# Mutating a minibinder against a Moritella ankyrin domain protein

The starting design is a 64-residue minibinder that lays two helices against a largely helical site on an ankyrin domain protein from an unclassified Moritella. Every structure and outcome here comes from computation, not measurement.

Target sequence, possibly one domain of the protein: MNIEHLISYSDNNGNGSTDANLFNDASKFYLEHFRTTENDIQQLQQNSGIEFILNGSNDYKYQTAEIFLENGLDINGVNHFSNRNINALHSAVLLKNKDNVLFLLKHGIDINAKTKNGFTALDWARKIYDKTPTKELNAIIQILEIESNT

Starting binder: MNFYSLDFSKLKTIEDVRKAADESFIPAYKLSKAVKSGDEKTSKKFRQVLFIIALFLIKLKEFQ

Predicted complex (target, then binder):
Amino acid sequence: MNIEHLISYSDNNGNGSTDANLFNDASKFYLEHFRTTENDIQQLQQNSGIEFILNGSNDYKYQTAEIFLENGLDINGVNHFSNRNINALHSAVLLKNKDNVLFLLKHGIDINAKTKNGFTALDWARKIYDKTPTKELNAIIQILEIESNT
Amino acid sequence: MNFYSLDFSKLKTIEDVRKAADESFIPAYKLSKAVKSGDEKTSKKFRQVLFIIALFLIKLKEFQ
Repeated sequence: MNIEHLISYSDNNGNGSTDANLFNDASKFYLEHFRTTENDIQQLQQNSGIEFILNGSNDYKYQTAEIFLENGLDINGVNHFSNRNINALHSAVLLKNKDNVLFLLKHGIDINAKTKNGFTALDWARKIYDKTPTKELNAIIQILEIESNT
Repeated sequence: MNFYSLDFSKLKTIEDVRKAADESFIPAYKLSKAVKSGDEKTSKKFRQVLFIIALFLIKLKEFQ
């Protein structure tokens, strides 16, 4: 079982039977206590990095992300499945996920990191907003502008 | 591995138990998806695999 399978099993909110909740709890326990090794960190790092964890739907994902960061996962790692040099902050902007943006900034992600085409996450947020204004992107732009001035 | 007659004497190292635990999670996930059909036989299988996973996790804690 690779580490991404276990992260996914641990992200399940258990919206089902008691047995599905037990599987989720067993997965979380196994992950936290036995599957945060150097090899597990490097397997994730060479794939999508912290973006994979944060694309989860359960708030437990932030606990998982903190454990992986504490064990040496590089928060500034890029997604290696694309040739675009996208980090988790760029991804959070594309998904309009304000809570992921706040988590990444709290943990010191490089706000100035640029995609292959030279765009920061703030540059991307502004470009998307100009085409399709949303309240979520406006809030994300304000957060990123404040952080850029400090 | 025989789920009905589990023999922990063959699991001598933490690596042996970790490998056995890893091998159990994928079948458990597949059963968790299948149990939504309401089939009692599938639900019983799922609970049995969950029980085996719990035994492996207890054994792993004993090595700590």

On the binder's first helix, Phe25 nestles among target Met1, Leu6, Tyr9, Phe23, Ala26, Ser27 and Tyr30, while Asp22 forms a salt bridge with target Arg35. The second helix runs from target Asp19 to Phe34. Each mutant is made from the current lead, initially this design, and compared with it. All mutations are in the binder.

## F25D/K61R

What is the outcome of F25D/K61R for complex formation?

Prediction: Complex formation is strongly disfavoured. The mutant has no reliable docked position, so only its old contacts are known. Burying aspartate's charge in the largely nonpolar pocket of binder Phe25 is a plausible cause, though Lys61, which rests against target Phe29, changes too.

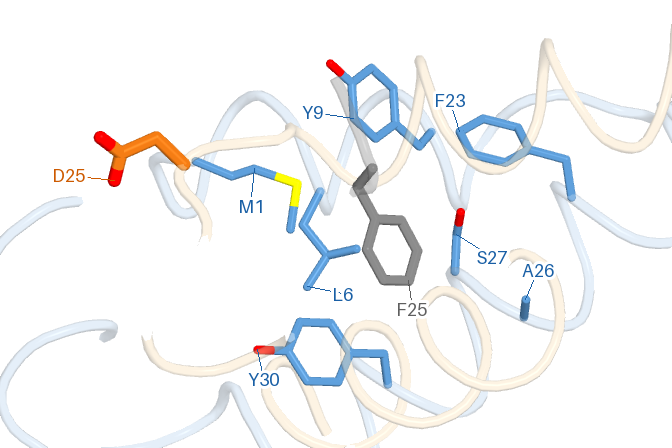
F25D overlaid on the earlier design's pose near target Tyr9, Phe23 and Tyr30, with the old side chain gray, the new one orange and target residues blue. Throughout, dashed lines are the polar contacts of just the one model drawn; the discussion ignores those that don't recur across predictions.

## D22I/Y29W

How does D22I/Y29W affect recognition of the target?

Prediction: Recognition suffers badly, and the complex cannot be modelled with confidence. Isoleucine can reproduce neither binder Asp22's hydrogen bond to target Tyr30 nor its salt bridge to Arg35. Tryptophan may also be too bulky where binder Tyr29 meets target Tyr9 and Phe23.

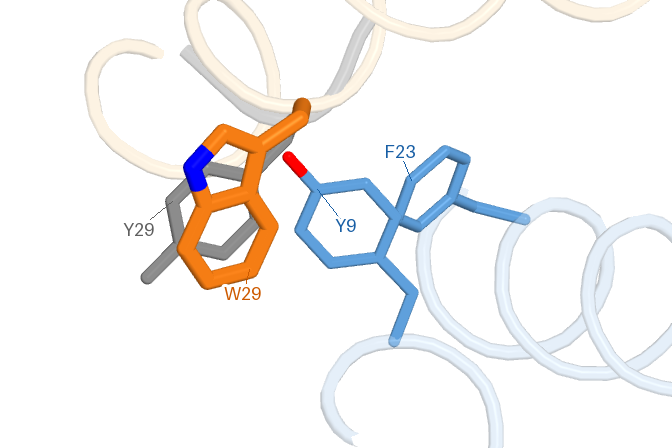
Y29W overlaid on the earlier design's pose, with target Tyr9 and Phe23.

## L50A/K61D

Might L50A/K61D be expected to bind more poorly?

Prediction: Yes, much poorer binding is expected, with no dependable pose. Alanine removes most of the side chain that binder Leu50 sets against target Asp19 and Phe23. Aspartate reverses the charge at 61 and shortens its reach toward target Phe29. Either could contribute.

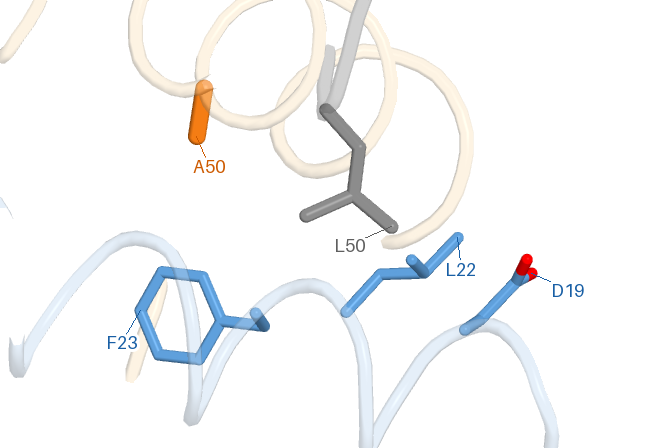
L50A with target Asp19, Leu22 and Phe23.

## Y29F/L50R

If Y29F/L50R were made, would it lose grip on the target?

Prediction: Yes, its grip would loosen greatly, leaving its placement uncertain. Binder position 29 loses only a hydroxyl, whereas position 50 gains a long, charged side chain. Arginine might pair with target Asp19, but probably suits the neighbouring Phe23 less well than leucine does.

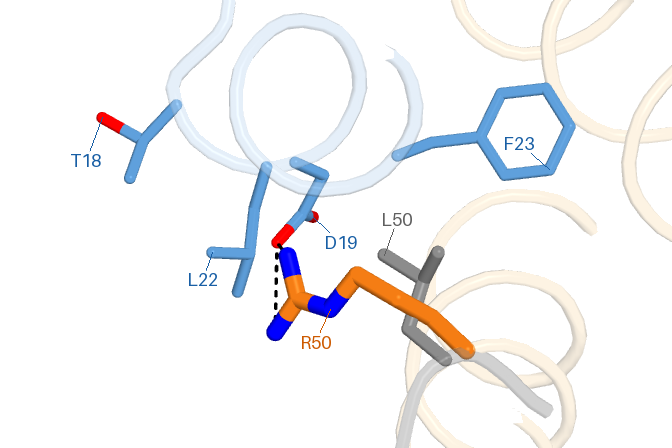
L50R with target Thr18, Asp19, Leu22 and Phe23.

## A28P/L50M

True or false: A28P/L50M would outperform the current lead in binding.

Prediction: False, it would fall far short, and no convincing complex emerges. Binder Ala28 and Leu50 both touch target Phe23. Methionine keeps position 50 nonpolar, so proline distorting the first helix is a tempting explanation, but the two effects are not separated.

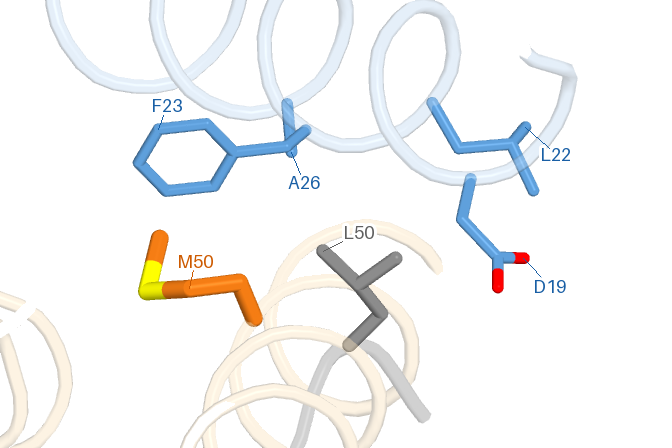
L50M with target Asp19, Leu22, Phe23 and Ala26.

## L60W/Q64I

What does L60W/Q64I do to complex formation?

Prediction: Complex formation is disfavoured. Binder Trp60 touches target Tyr30 and Phe34, as leucine does, but Ile64 gives up the terminal glutamine's contact with Phe34. Elsewhere, binder Arg18 loses its backbone hydrogen bond with target Tyr30, Phe25 leaves target Leu6, and Ile26 leaves target Met1. The bulkier ring may nudge the whole binder out of position.

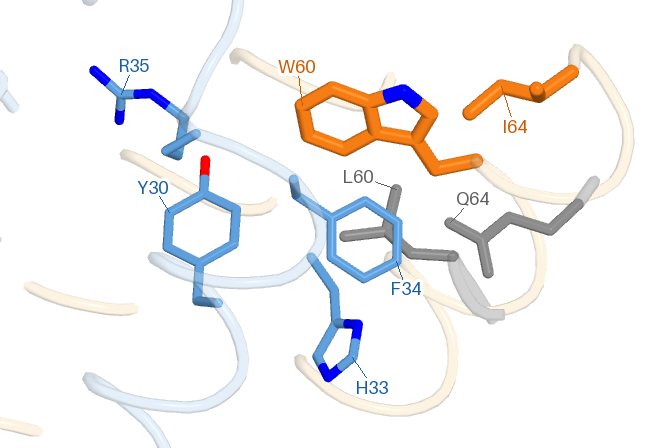
L60W/Q64I with target Tyr30, His33, Phe34 and Arg35.

## F25L/L50S

How well does F25L/L50S recognise the target?

Prediction: Recognition is far worse, with no trustworthy docking. Binder Phe25 and Leu50 both contact target Phe23. Leucine offers less surface than the aromatic ring, and serine is small and polar, so together they probably leave this patch poorly covered.

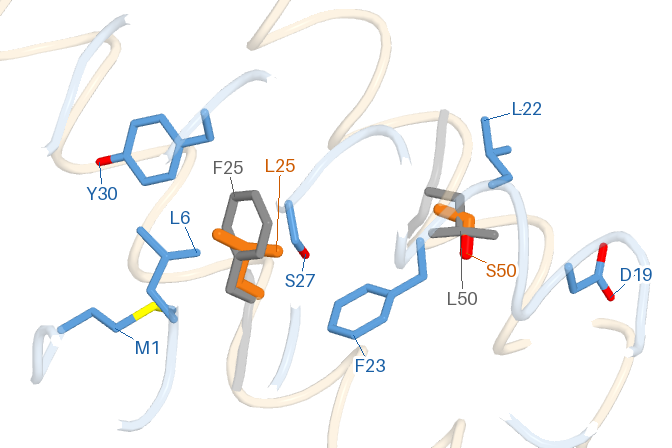
F25L/L50S with target residues including Leu22, Phe23 and Tyr30.

## R18F/K61R

Should we expect poorer binding from R18F/K61R?

Prediction: Yes, binding should be poorer. Binder Phe18 lies against target Tyr30 and Arg35 in place of the backbone hydrogen bond with Tyr30. Arg61 only grazes target Phe34, whereas lysine rests on Phe29. Binder Asp22 gains a hydrogen bond to the backbone of target Met1, but Ala21 and Leu60 both lose target Tyr30. The losses apparently outweigh the gains.

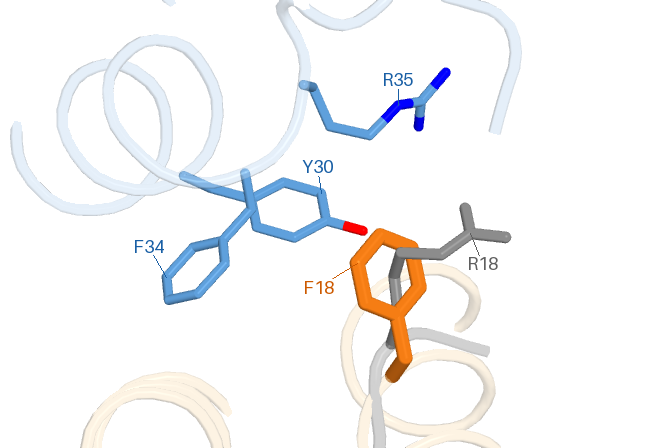
R18F with target Tyr30, Phe34 and Arg35.

## A21Q/F46Y

Would A21Q/F46Y lose its hold on the target?

Prediction: Yes, its hold would weaken sharply, and its position is unresolved. Binder Ala21 sits against target Tyr30, where glutamine may not fit. Binder Phe46 covers target Asp19, Ala20 and Phe23, where an added hydroxyl could be crowded or lack a partner.

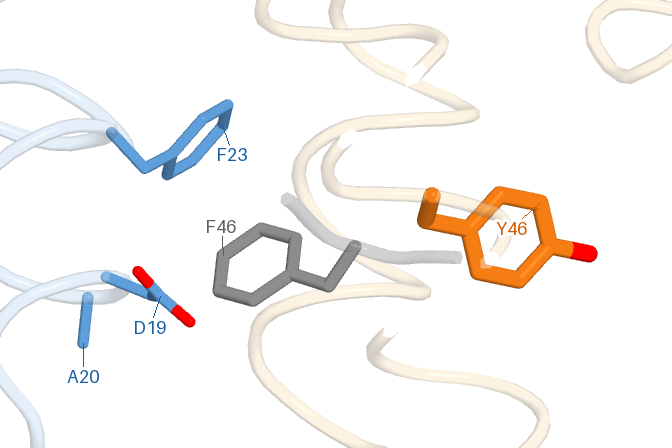
F46Y overlaid on the earlier design's pose, with target Asp19, Ala20 and Phe23.

## A21I/F25Y

True or false: A21I/F25Y would bind better than the current lead.

Prediction: False, it would do far worse, yielding no credible pose. Both binder positions touch target Tyr30, and both grow. Branched isoleucine may crowd that ring, while tyrosine brings a polar group into an already well-filled pocket.

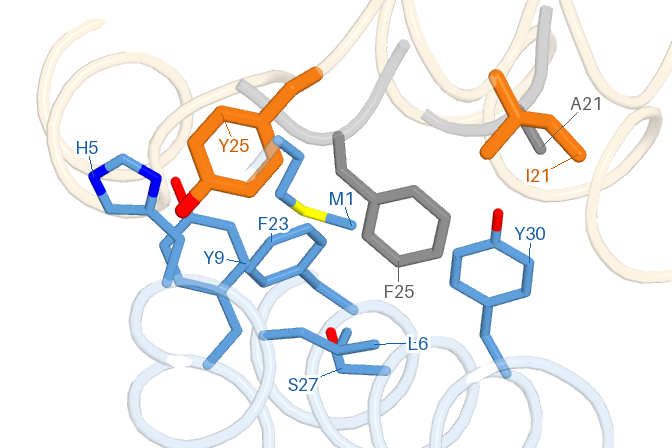
A21I/F25Y overlaid on the earlier design's pose, with target residues including Tyr9, Phe23 and Tyr30.

## Y29F/L57A

How does complex formation respond to Y29F/L57A?

Prediction: It is heavily disfavoured, and the docking is unreliable. Binder Leu57 spans target Ala26, Phe29 and Tyr30, so alanine probably leaves a gap. However, this is the second large setback to include Y29F, and the hydroxyl of binder Tyr29 may matter as well.

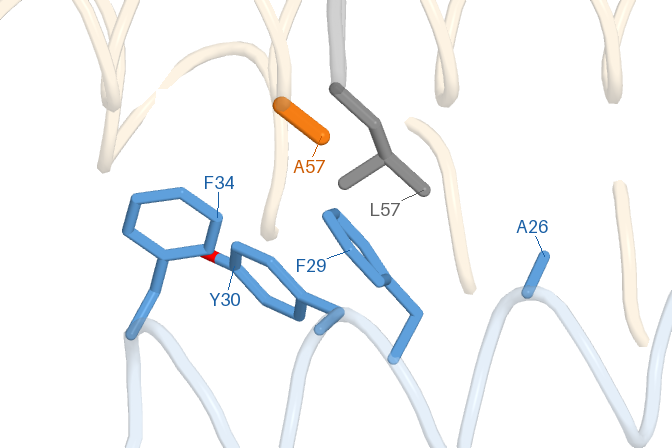
L57A with target Ala26, Phe29, Tyr30 and Phe34.

## I14M/R18I

What is the effect of I14M/R18I on recognition?

Prediction: Recognition improves, and this mutant becomes the current lead. Binder Ile14 has no lasting target contact, but the longer, flexible methionine reaches target Phe34. Ile18 keeps the backbone hydrogen bond with target Tyr30, so that bond does not require arginine. The new nonpolar contact is a plausible source of the gain, although neither mutation is tested alone.

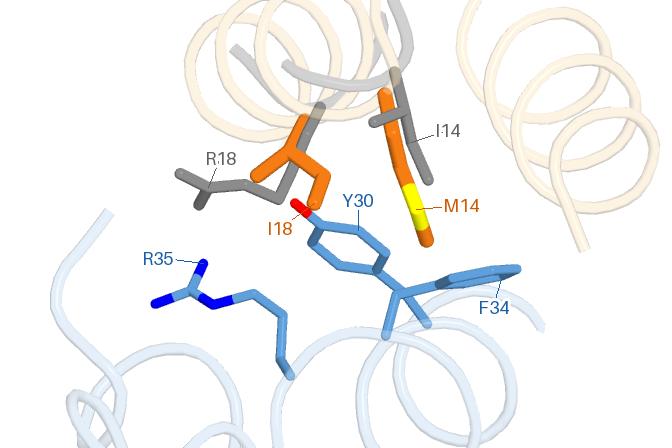
I14M/R18I with target Tyr30, Phe34 and Arg35.

## S5R/A54L

Is S5R/A54L likely to bind more poorly?

Prediction: No, it should bind better, and both mutations join I14M/R18I in the current lead. On the binder's second helix, Leu54 reaches target Leu22, which alanine does not, plausibly extending the hydrophobic interface. Binder loop position 5 makes no persistent target contact as serine or arginine, so contacts reveal no role for it.

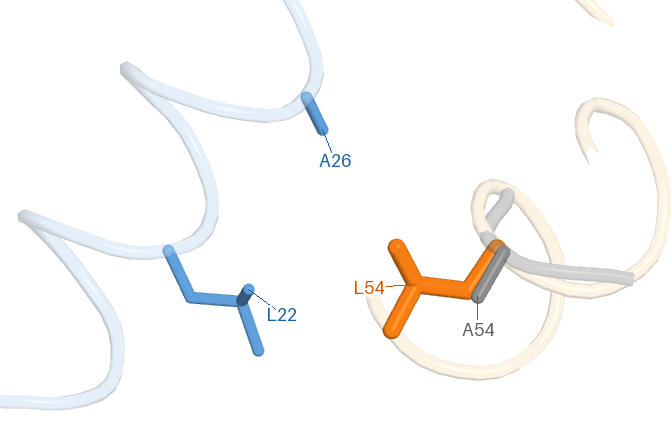
A54L with target Leu22 and Ala26.

## I18A/L54A

Would I18A/L54A loosen the binder's grip?

Prediction: Yes, its grip would loosen greatly. Binder Ala54 no longer reaches target Leu22. Ala18 merely brushes target Tyr30, without the backbone hydrogen bond, and binder Ala21 loses that ring too. A new hydrogen bond from binder Asp22 to the target Met1 backbone does not compensate. Side-chain bulk seems useful at one or both mutated positions.

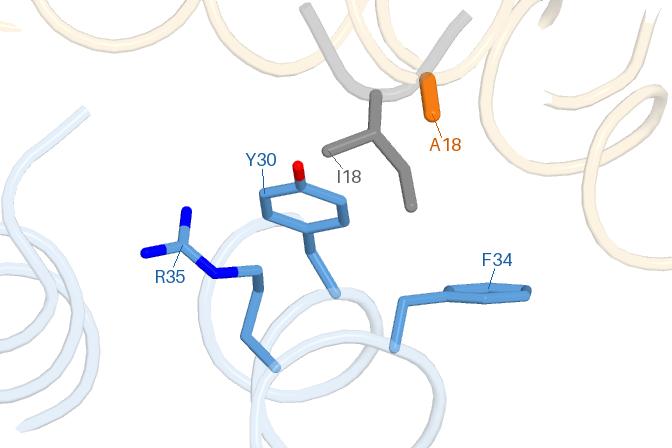
I18A with target Tyr30, Phe34 and Arg35.

## F25L/L50D

True or false: F25L/L50D would outdo the current lead in binding.

Prediction: False, it would lag far behind, with no well-defined complex. In the current lead, binder Leu50 touches target Asp19, Leu22 and Phe23. Aspartate would set a negative charge beside another and against two nonpolar residues. Binder position 25 also loses its aromatic ring.

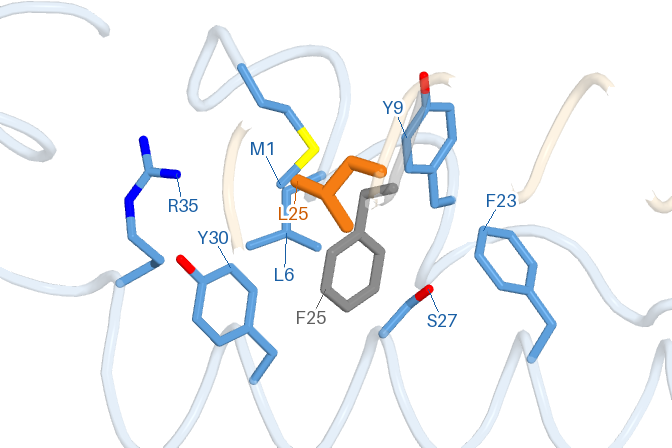
F25L overlaid on the earlier design's pose, with target residues including Tyr9, Phe23 and Tyr30.

## I53Q/L60K

What outcome does I53Q/L60K have for complex formation?

Prediction: Complex formation is strongly disfavoured, and no pose can be trusted. Binder Ile53 only skims target Phe23 and Ala26, while Leu60 lies against target Tyr30 and Phe34. Polar glutamine and charged lysine probably suit these hydrophobic surroundings poorly.

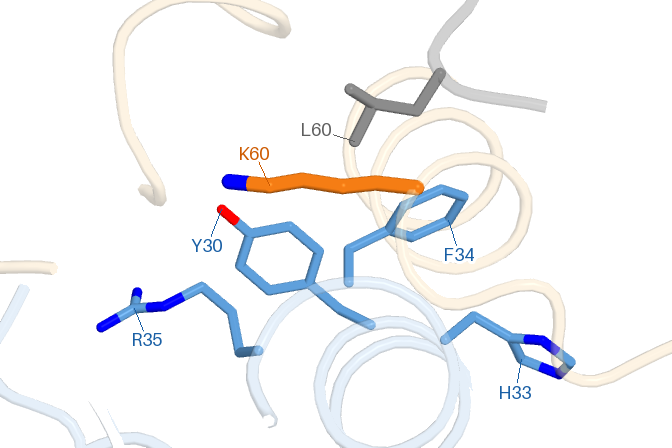
L60K overlaid on the earlier design's pose, with target Tyr30, His33, Phe34 and Arg35.

## F25Y/R47I

How does recognition change with F25Y/R47I?

Prediction: Recognition deteriorates severely, and the binder's placement is in doubt. Isoleucine cannot form the salt bridge from binder Arg47 to target Asp19. F25Y again puts a hydroxyl into the pocket lined by target Tyr9, Phe23 and Tyr30. Its second appearance in a large loss casts suspicion on it without isolating it.

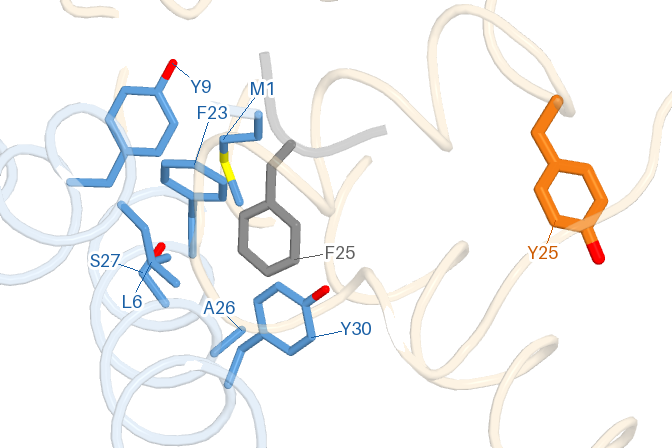
F25Y overlaid on the earlier design's pose, with target residues including Tyr9, Phe23 and Tyr30.

## Y29V/Q64Y

Might binding be weaker with Y29V/Q64Y?

Prediction: Yes, it should be far weaker, with no reliable arrangement of the two chains. Valine is short, less suited to helices, and probably unable to cover target Tyr9 and Phe23 as binder Tyr29 does. Whether tyrosine could keep binder Gln64's contact with target Phe34 remains unknown.

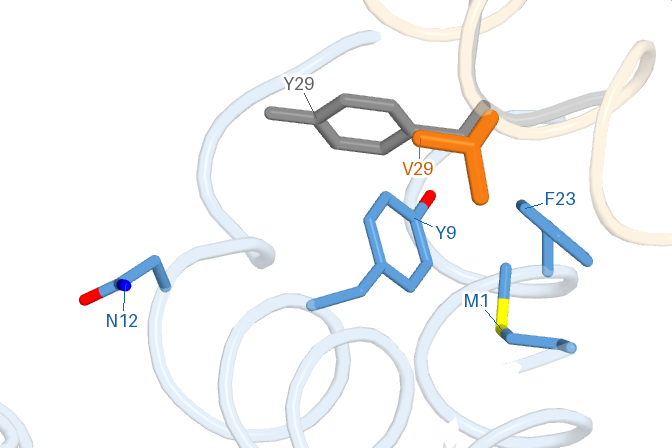
Y29V with target Met1, Tyr9, Asn12 and Phe23.

## P27A/F56L

If P27A/F56L were made, would its grip slacken?

Prediction: No, its grip would tighten, and it becomes the current lead. Neither binder position holds a steady target contact before or after. Elsewhere, binder Asp22 gains a hydrogen bond to the target Met1 backbone and Phe25 loses target Leu6. Both shifts also occur in poorer mutants, so contacts do not explain the gain. Replacing proline may steady the first helix, but F56L could contribute too.

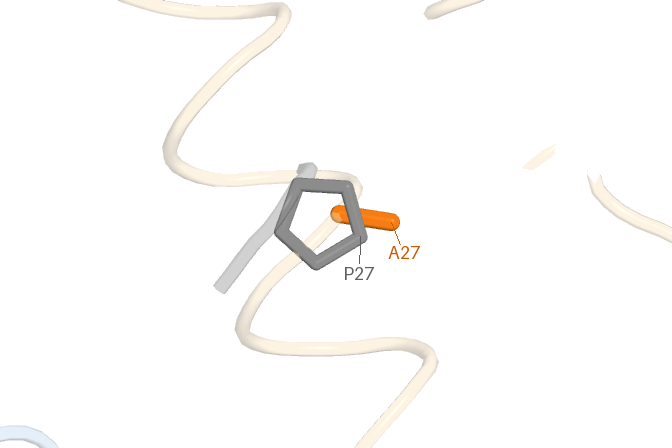
P27A, with no target residue near enough to be drawn.

## The design with S5R/I14M/R18I/P27A/A54L/F56L

The best design overall carries these six mutations. It is predicted to bind far better than the starting design, and its interface is modelled with confidence.

Final binder: MNFYRLDFSKLKTMEDVIKAADESFIAAYKLSKAVKSGDEKTSKKFRQVLFIILLLLIKLKEFQ

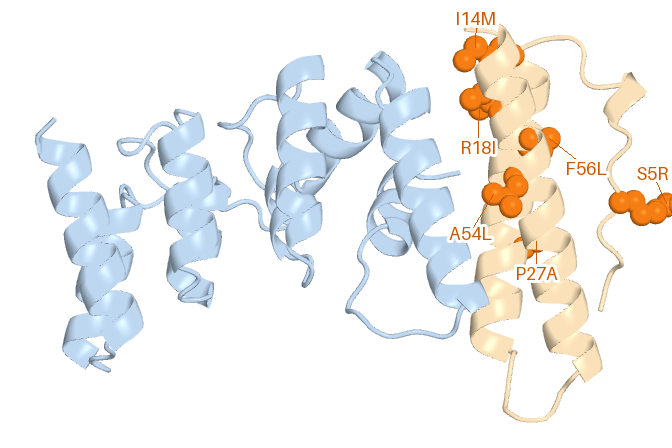
The final complex, with the target pale blue, the binder pale orange and side chains that differ from the start as orange spheres.

## What does this target want from a binder?

The predictions favour broad nonpolar coverage of target Phe23, Tyr30 and their neighbours. Binder Phe25 is the hub, supported by aromatic Tyr29 and Phe46, small alanines at 21 and 28, and leucines at 50, 57 and 60. The better designs extend this surface with Met14 against target Phe34 and Leu54 against target Leu22.

Around that core, the predictions favour keeping binder Asp22 paired with target Arg35 and Tyr30, Arg47 paired with target Asp19, and Lys61 and Gln64 near target Phe34. At binder position 18, isoleucine and arginine preserve the backbone hydrogen bond with target Tyr30, which the phenylalanine and alanine mutants lack. Away from the interface, Ala27 and Leu56 are favoured as a pair.

The predictions argue against adding charge or polarity to the core, shrinking its large side chains, enlarging closely fitted ones, or introducing proline into the first helix. Every mutant altered at binder position 25, 29 or 50 fares far worse, even with conservative replacements. Because all mutations come in pairs, these lessons are inferences rather than verdicts on single residues.